Q: What surface of the target does the binder cover?

A: A mostly helical patch of the ribonuclease VapC, where arginines and other polar side chains flank a nonpolar stretch. Both structures and outcomes here come from computation, with mutations judged by interface scores rather than by experiment.

Q: The target sequence is: MLKYMLDTCICIYTLKNRPQRVRKTFQFYHNQLCISTVTLMELIKGAEKSGNPKANMMVLEGFVARLAVLDFDSKAAVHAGQIIAELERSGLRIGAYDNQIAGHARSQGLIIVTNNVREFERVAGLRVENWVN

The starting design, a 69-residue minibinder, is: MDLEALSDEELEEAFELFDLAFVQIMDYFRDLPDGGEDLTEEQLEFASEAIAEYREFKREYLRVVERRQ

Here is the predicted structure of the unmutated complex.
């Protein structure tokens, strides 16, 4: 049963730093972790633009193989649009892809895991955890 | 290995060991120097095969777990 959606920031942090605490938590929750295809797109962009694209794409593929990948669907799009409108009415903005990831997680009832809690805490109806502590 | 023959405890132990071995392989490729050259074709083939084996193992593992629920 999926419970946690990793955001792009914690994925990048984990790939770059290999933090022992986060890695142990990944192992503990191994059947409960996913990413949105929005996050996958961002990670692929980063690997393709890197100095060692072949190596970084291989490392990324290995990282992703341990996760479920959820397609950003129409239910996710509805929640993302609602989030954008709600934030804009309150004079707030979060990153363009963060809106989509938040909408995806909320549409599935998933907890967002991020090391950038301030962005996602602005979203109503979304549970947020930081595993970097 | 026939995952359907394992108890629930044995199945989880097998997954944990397989996952740990996979992470060690990926760490090896990540620890290679980010110097002047990217991965060789042989390294790419080995890593690709390891990832394919991991995906197949995980697919079978999840199928067994789902069937037992």
């Amino acid at each position: 049963m999926l419970k946690y959606m990793l955001d792009t920031c914690i994925c990048i942090y984990t790939l770059k730093n290999r933090p022992q605490r986060v890695r142990k938590t990944f192992q503990f929750y191994h059947n409960q972790l996913c990413i949105s295809t929005v996050t996958l797109m961002e990670l692929i962009k980063g690997a393709e633009k890197s100095g060692n694209p072949k190596a970084n794409m291989m490392v990324l593929e290995g990282f992703v193989a341990r996760l479920a990948v959820l397609d950003f669907d129409s239910k996710a799009a509805v929640h993302a649009g609602q989030i954008i409108a709600e934030l804009e009415r309150s004079g707030l903005r979060i990153g363009a892809y963060d809106n989509q990831i938040a909408g995806h997680a909320r549409s599935q009832g998933l907890i967002i895991v991020t090391n950038n809690v301030r962005e996602f805490e602005r979203v109503a109806g979304l549970r947020v955890e930081n595993w970097v502590n | 290995m026939d995952l359907e023959a394992l108890s629930d405890e044995e199945l989880e132990e097998a997954f944990e060991l397989f996952d740990l071995a996979f992470v060690q392989i990926m760490d090896y490729f990540r620890d290679l120097p980010d110097g002047g050259e990217d991965l060789t074709e042989e390294q790419l083939e080995f890593a690709s095969e390891a990832i394919a084996e991991y995906r197949e193992f995980k697919r079978e593992y999840l199928r067994v777990v789902e069937r037992r629920q």

Each round mutates the baseline, the best binder so far. What happens with serine in place of both Val23 and Asp27?

A: The design scores far below the baseline. Val23 rests against target Arg66, and Asp27 forms salt bridges with target Arg18 and Arg23. The short, neutral serines preserve almost none of this.

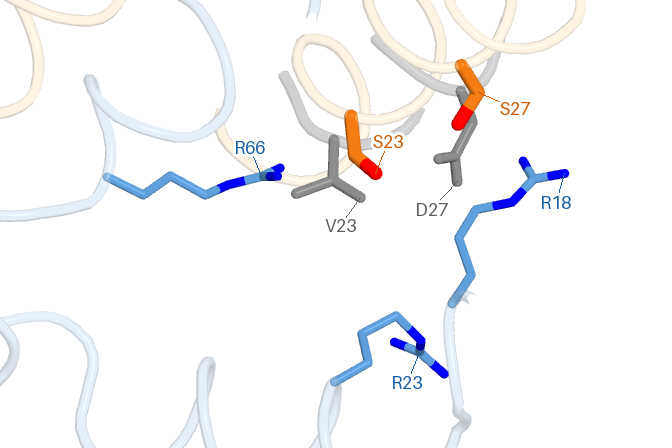
Serines in place of Val23 and Asp27 appear with target Arg18, Arg23 and Arg66, with old side chains gray, new ones orange and target residues blue. Dashes in these pictures mark polar contacts in a single prediction; the text follows the consensus of the predictions, so the two can differ.

Q: What about threonine in place of Glu16 and aspartate in place of Phe22?

A: The predicted effect is strongly negative, and the binder cannot be placed reliably. Glu16 only grazes target Gln27, whereas Phe22 covers target Gly62 and Arg66, so trading that ring for a charge is the likelier cause.

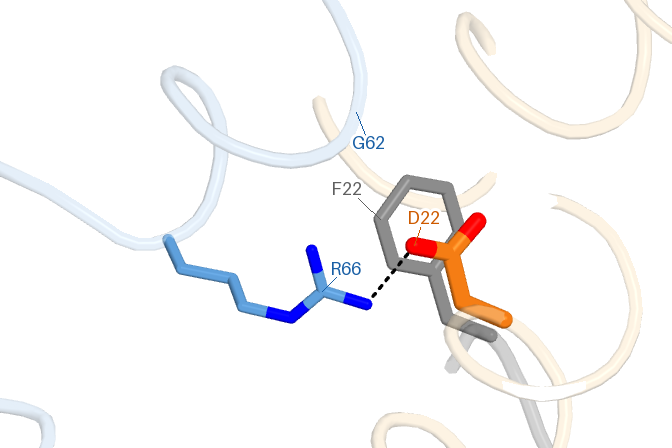
Aspartate in place of Phe22 appears with target Gly62 and Arg66.

Q: Leucine in place of Asp19, with methionine in place of Leu44?

A: Predicted affinity is much lower. Leu19 touches target Gln27 and Arg66 but cannot replace the salt bridge to Arg66, plausibly a costly loss. Position 44 shifts from target Lys54 to Met58, and binder Glu12 loses its hydrogen bond to target His30.

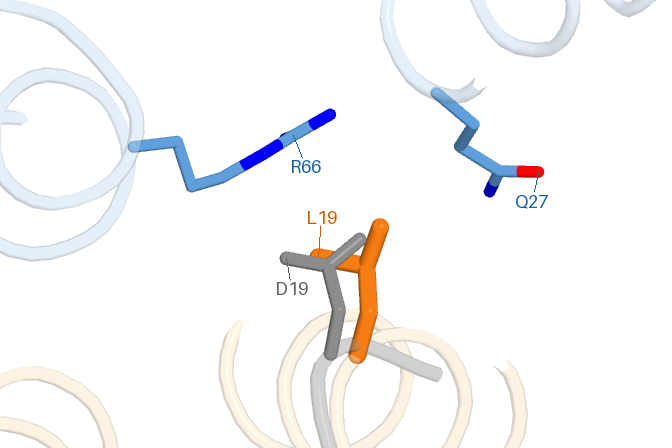
Leucine in place of Asp19 appears with target Gln27 and Arg66.

Q: Isoleucine in place of Glu12, and methionine in place of Leu62?

A: The score is about the same. Ile12 gives up the hydrogen bond to target His30, while Met62 makes fuller contact with target Asn31. Gains and losses may cancel.

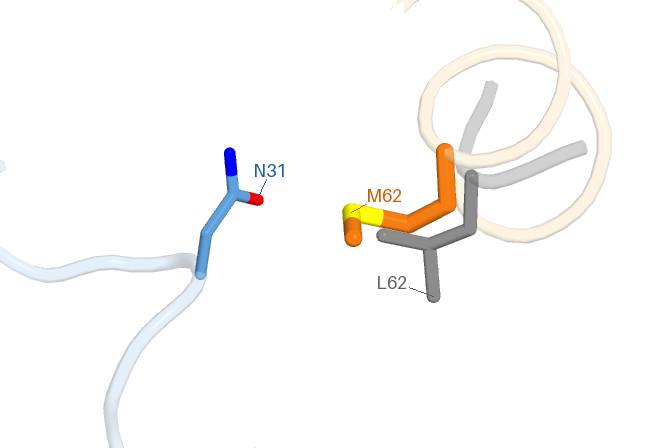
Methionine in place of Leu62 appears with target Asn31.

Q: How does phenylalanine in place of Leu39 fare?

A: The predicted effect is neutral. Either side chain reaches from the binder's loop to target Ala55 and Met58, so the ring finds no new partner.

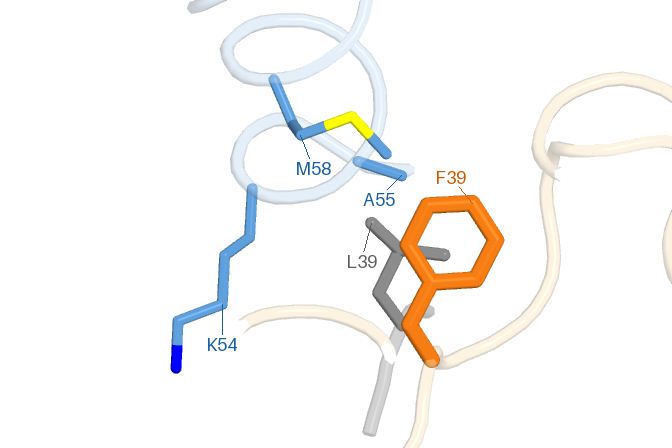
Phenylalanine in place of Leu39 appears with target Lys54, Ala55 and Met58.

Q: And glutamate in place of Asp38?

A: This is a better predicted binder and becomes the baseline. Asp38 touches target Asn52 and hydrogen-bonds to the backbone of target Lys54 and Ala55; the longer Glu38 merely brushes Asn52. Binder Glu37 gains a backbone hydrogen bond to Asn52, hinting that the loop resettles, but the contacts do not readily explain the gain.

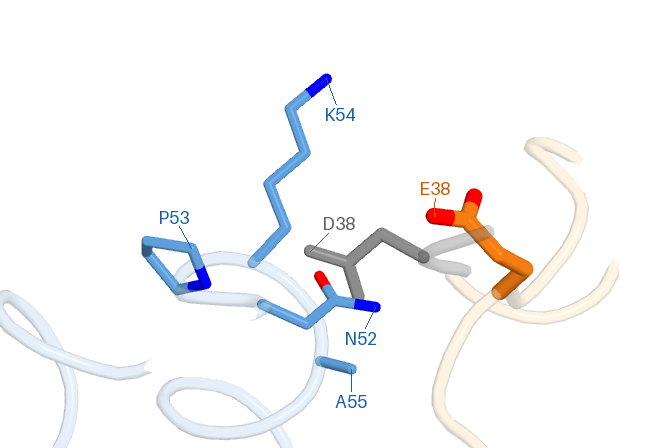
Glutamate in place of Asp38 appears with target Asn52, Lys54 and Ala55.

Q: What about isoleucine in place of Glu12, with phenylalanine in place of Tyr61?

A: That is inferior by the score. Phe61 still meets target His30 but lacks the hydroxyl that hydrogen-bonds to it. Glu12 hardly touches His30 in this baseline, so the missing hydroxyl is the stronger suspect.

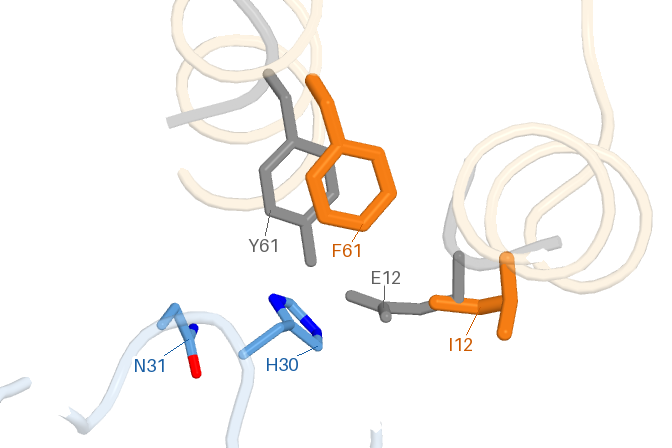
Isoleucine in place of Glu12 and phenylalanine in place of Tyr61 appear with target His30 and Asn31.

Q: Aspartate in place of Glu12, and tryptophan in place of Arg55?

A: The pair scores far below the baseline. Asp12 loses only a marginal contact with target His30, and Trp55 lies against target Ala65 as arginine does. The contacts leave so large a drop unexplained.

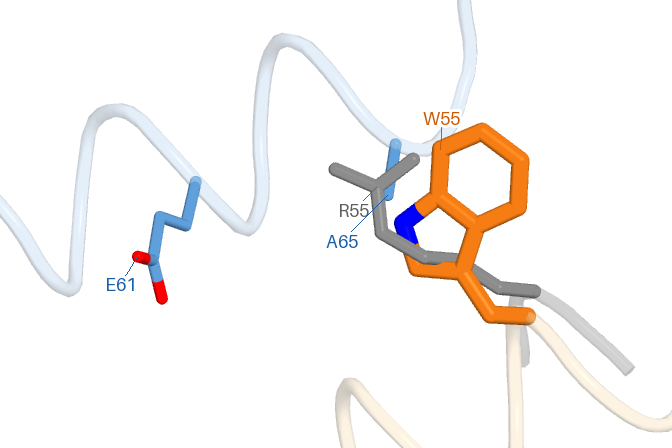
Tryptophan in place of Arg55 appears with target Glu61 and Ala65.

Q: Threonine in place of Ala47, with asparagine in place of Ile51?

A: Predicted affinity is lower. Thr47 stays on target Met58, but Asn51 trades isoleucine's packing against target Glu61 and Gly62 for a hydrogen bond to the Glu61 backbone. Binder Met26 and Phe29 also leave Met58, suggesting this patch prefers nonpolar cover.

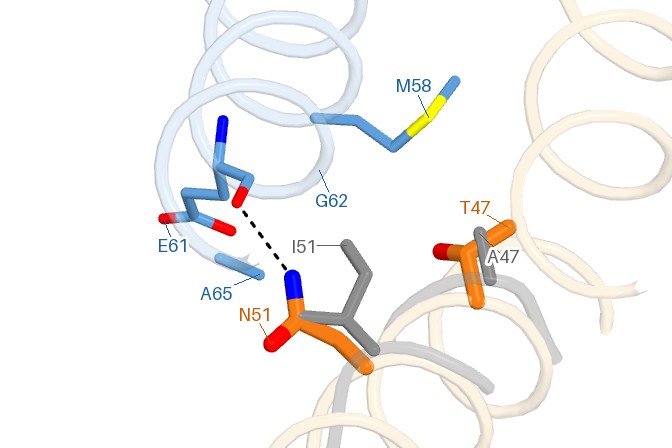
Threonine in place of Ala47 and asparagine in place of Ile51 appear with target Met58, Glu61 and Gly62.

Q: Valine in place of Glu16, and tyrosine in place of Ser48?

A: The predicted effect is positive, and both carry forward. Ser48 has no consistent partner, whereas Tyr48 reaches target Met58 and Glu61 and hydrogen-bonds to the Met58 backbone. Position 16 goes from grazing target Gln27 to bonding with it through the binder's backbone. The tyrosine's added reach may matter more, though neither mutation is tested alone.

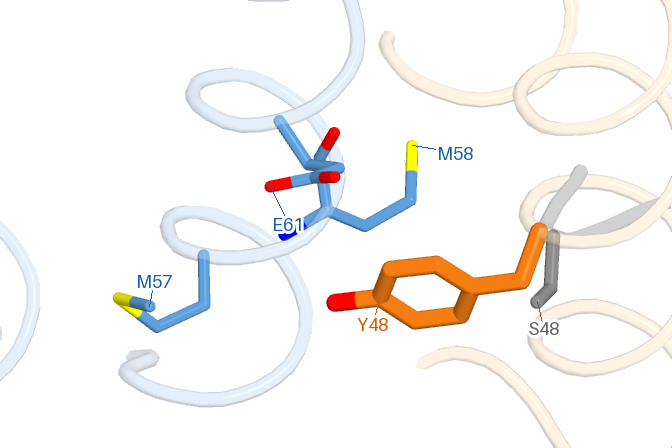
Tyrosine in place of Ser48 appears with target Met57, Met58 and Glu61.

Q: What of leucine in place of Asp19, with aspartate in place of Val23?

A: It is a poorer predicted binder. Leu19 packs against target Gln27 and Arg66, losing a hydrogen bond to the first and a salt bridge to the second. Asp23 swaps valine's packing for its own bridge to Arg66, but moving the charge one helical turn apparently does not compensate.

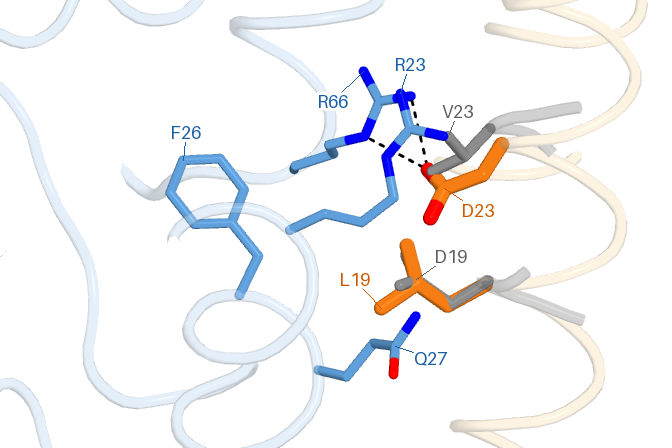
Leucine in place of Asp19 and aspartate in place of Val23 appear with target Gln27 and Arg66.

Q: Arginine in place of Leu44, and serine in place of Tyr61?

A: These score below the baseline. Leu44 sits against target Lys54 and Met58, while the charged Arg44 just skims Met58. Ser61 loses both the ring contact and the hydrogen bond with target His30. Either change could be responsible.

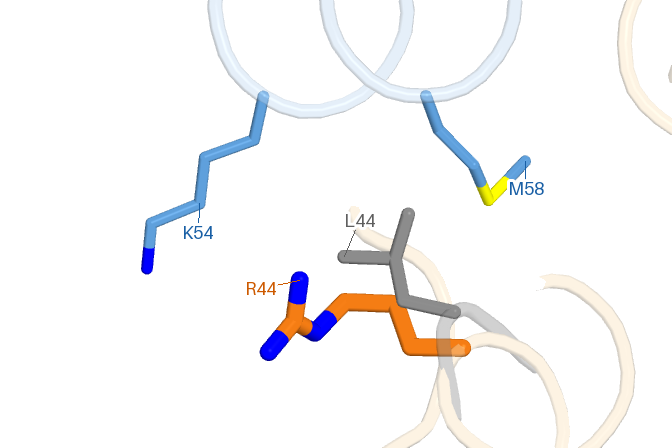
Arginine in place of Leu44 appears with target Lys54 and Met58.

Q: Methionine in place of Arg55, with histidine in place of Lys58?

A: The predicted effect is negative. Met55 still touches target Ala65 but forfeits the salt bridge that arginine now makes with target Glu61. His58 bonds to target Asn31, giving up lysine's hydrogen bonds to the backbone of target His30 and Arg66. Long, positive side chains seem to suit both sites.

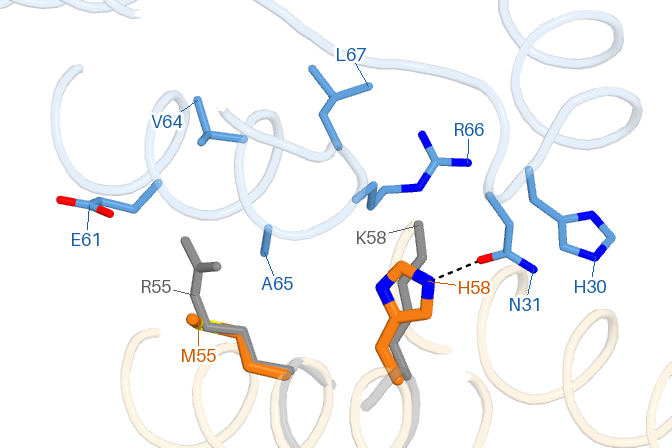
Methionine in place of Arg55 and histidine in place of Lys58 appear with target His30, Asn31, Glu61, Ala65 and Arg66.

Q: Leucine in place of Phe15, and serine in place of Tyr61?

A: The result is inferior by the score. Both original rings rest on target His30; Leu15 scarcely reaches it, and Ser61 has no steady partner. Stripping that aromatic cover probably accounts for the decline.

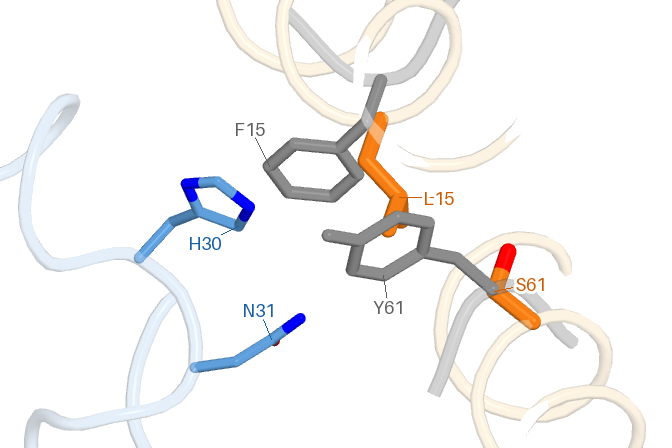
Leucine in place of Phe15 and serine in place of Tyr61 appear with target His30 and Asn31.

Q: Glutamate in place of Leu20, with leucine in place of Ala47?

A: Predicted affinity is essentially unchanged. Position 20 only brushes target Gln27 either way. Leu47 meets target Met58 as alanine does, while binder Phe29 loses that contact, so the extra bulk may simply redistribute packing.

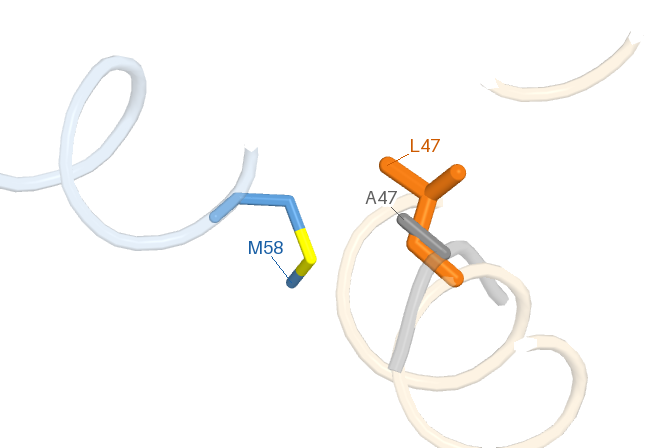
Leucine in place of Ala47 appears with target Met58.

Q: And leucine in place of Val23?

A: It scores level with the baseline. Both nonpolar side chains lean on target Arg66, and the extra carbon adds no partner.

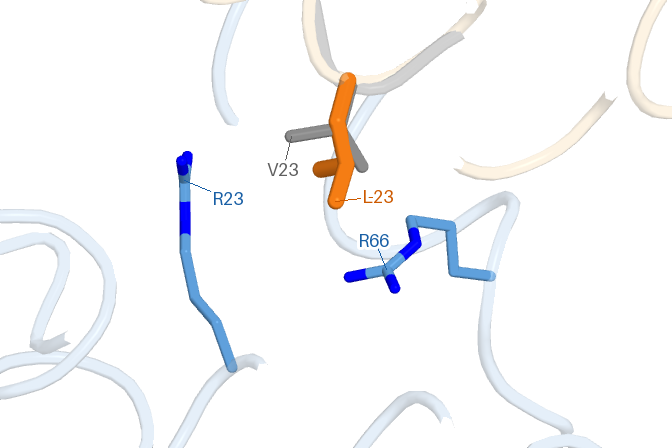
Leucine in place of Val23 appears with target Arg23 and Arg66.

Q: Alanine in place of Arg30, and valine in place of Pro33?

A: The design is superior by the score and becomes the baseline. Arg30 hydrogen-bonds to the backbone of target Leu15 and Lys16 but puts a positive charge beside target Arg18. Ala30 keeps only the contact with target Val59, and binder Asp34 gains a salt bridge to Arg18. Val33 reaches target Ala55, where proline has no steady contact. Reduced repulsion and new packing may both contribute.

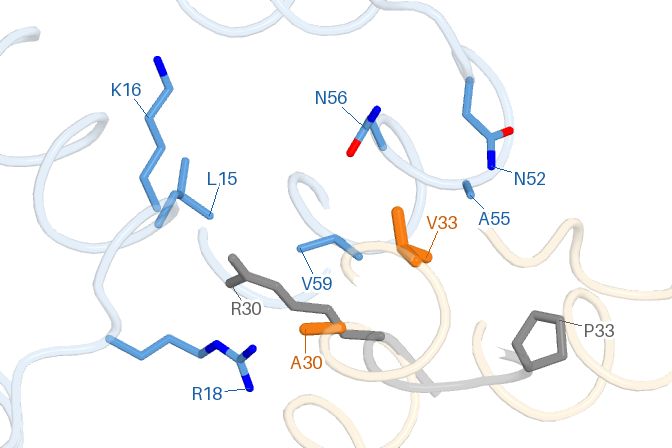
Alanine in place of Arg30 and valine in place of Pro33 appear with target Arg18, Ala55 and Val59.

Q: Tyrosine in place of Phe15, with phenylalanine in place of Tyr54?

A: There is no clear predicted effect. Ring 15 stays on target His30, and ring 54 on target Ala65 and Arg66, suggesting the rings matter more than their hydroxyls.

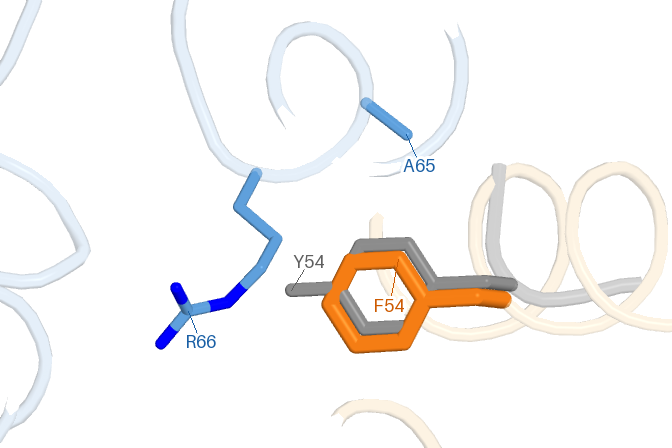
Phenylalanine in place of Tyr54 appears with target Ala65 and Arg66.

Q: Tyrosine in place of Met26, and aspartate in place of Lys58?

A: This scores below the baseline. Tyr26 keeps methionine's contact with target Gly62 but leaves target Met58 for Val59, hydrogen-bonding to its backbone. Asp58 loses the bond to the target's Arg66 backbone, and its negative charge would suit a backbone carbonyl poorly. The two effects cannot be separated.

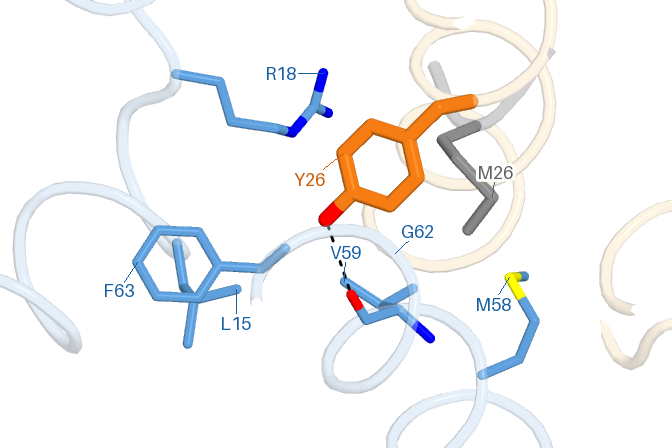
Tyrosine in place of Met26 appears with target Met58, Val59 and Gly62.

Q: Which design is best overall?

A: The one carrying Val16, Ala30, Val33, Glu38 and Tyr48. It scores far above the start, with a confidently predicted interface.

Its sequence is: MDLEALSDEELEEAFVLFDLAFVQIMDYFADLVDGGEELTEEQLEFAYEAIAEYREFKREYLRVVERRQ

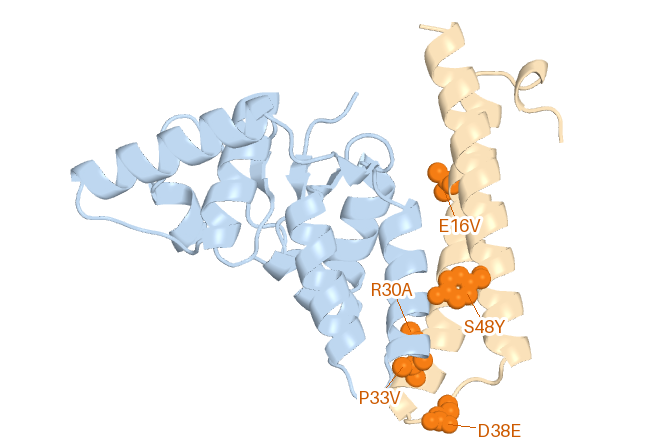
The final complex shows the target in pale blue and the binder in pale orange, with side chains that differ from the start as orange spheres.

Q: What does this target want from a binder?

A: The predictions favor acids facing its arginines: binder Asp19 at Arg66, Asp27 at Arg18 and Arg23, and Asp31 and Asp34 at Arg18. They favor nonpolar cover over the target helix from Ala55 to Arg66, supplied by binder Phe22, Val23, Met26, Val33, Leu44 and Ile51, with aromatic rings at 48 and 54.

Target His30 appears to want rings at binder positions 15 and 61, the latter with its hydroxyl. Binder Arg55 suits target Glu61, Lys58 suits the Arg66 backbone, and the loop scores better with glutamate than aspartate at 38.

Since most mutations come in pairs, individual preferences remain inferences. The predictions argue against positive charge beside target Arg18, small polar replacements for the packing residues, and trading established salt bridges for nonpolar contact.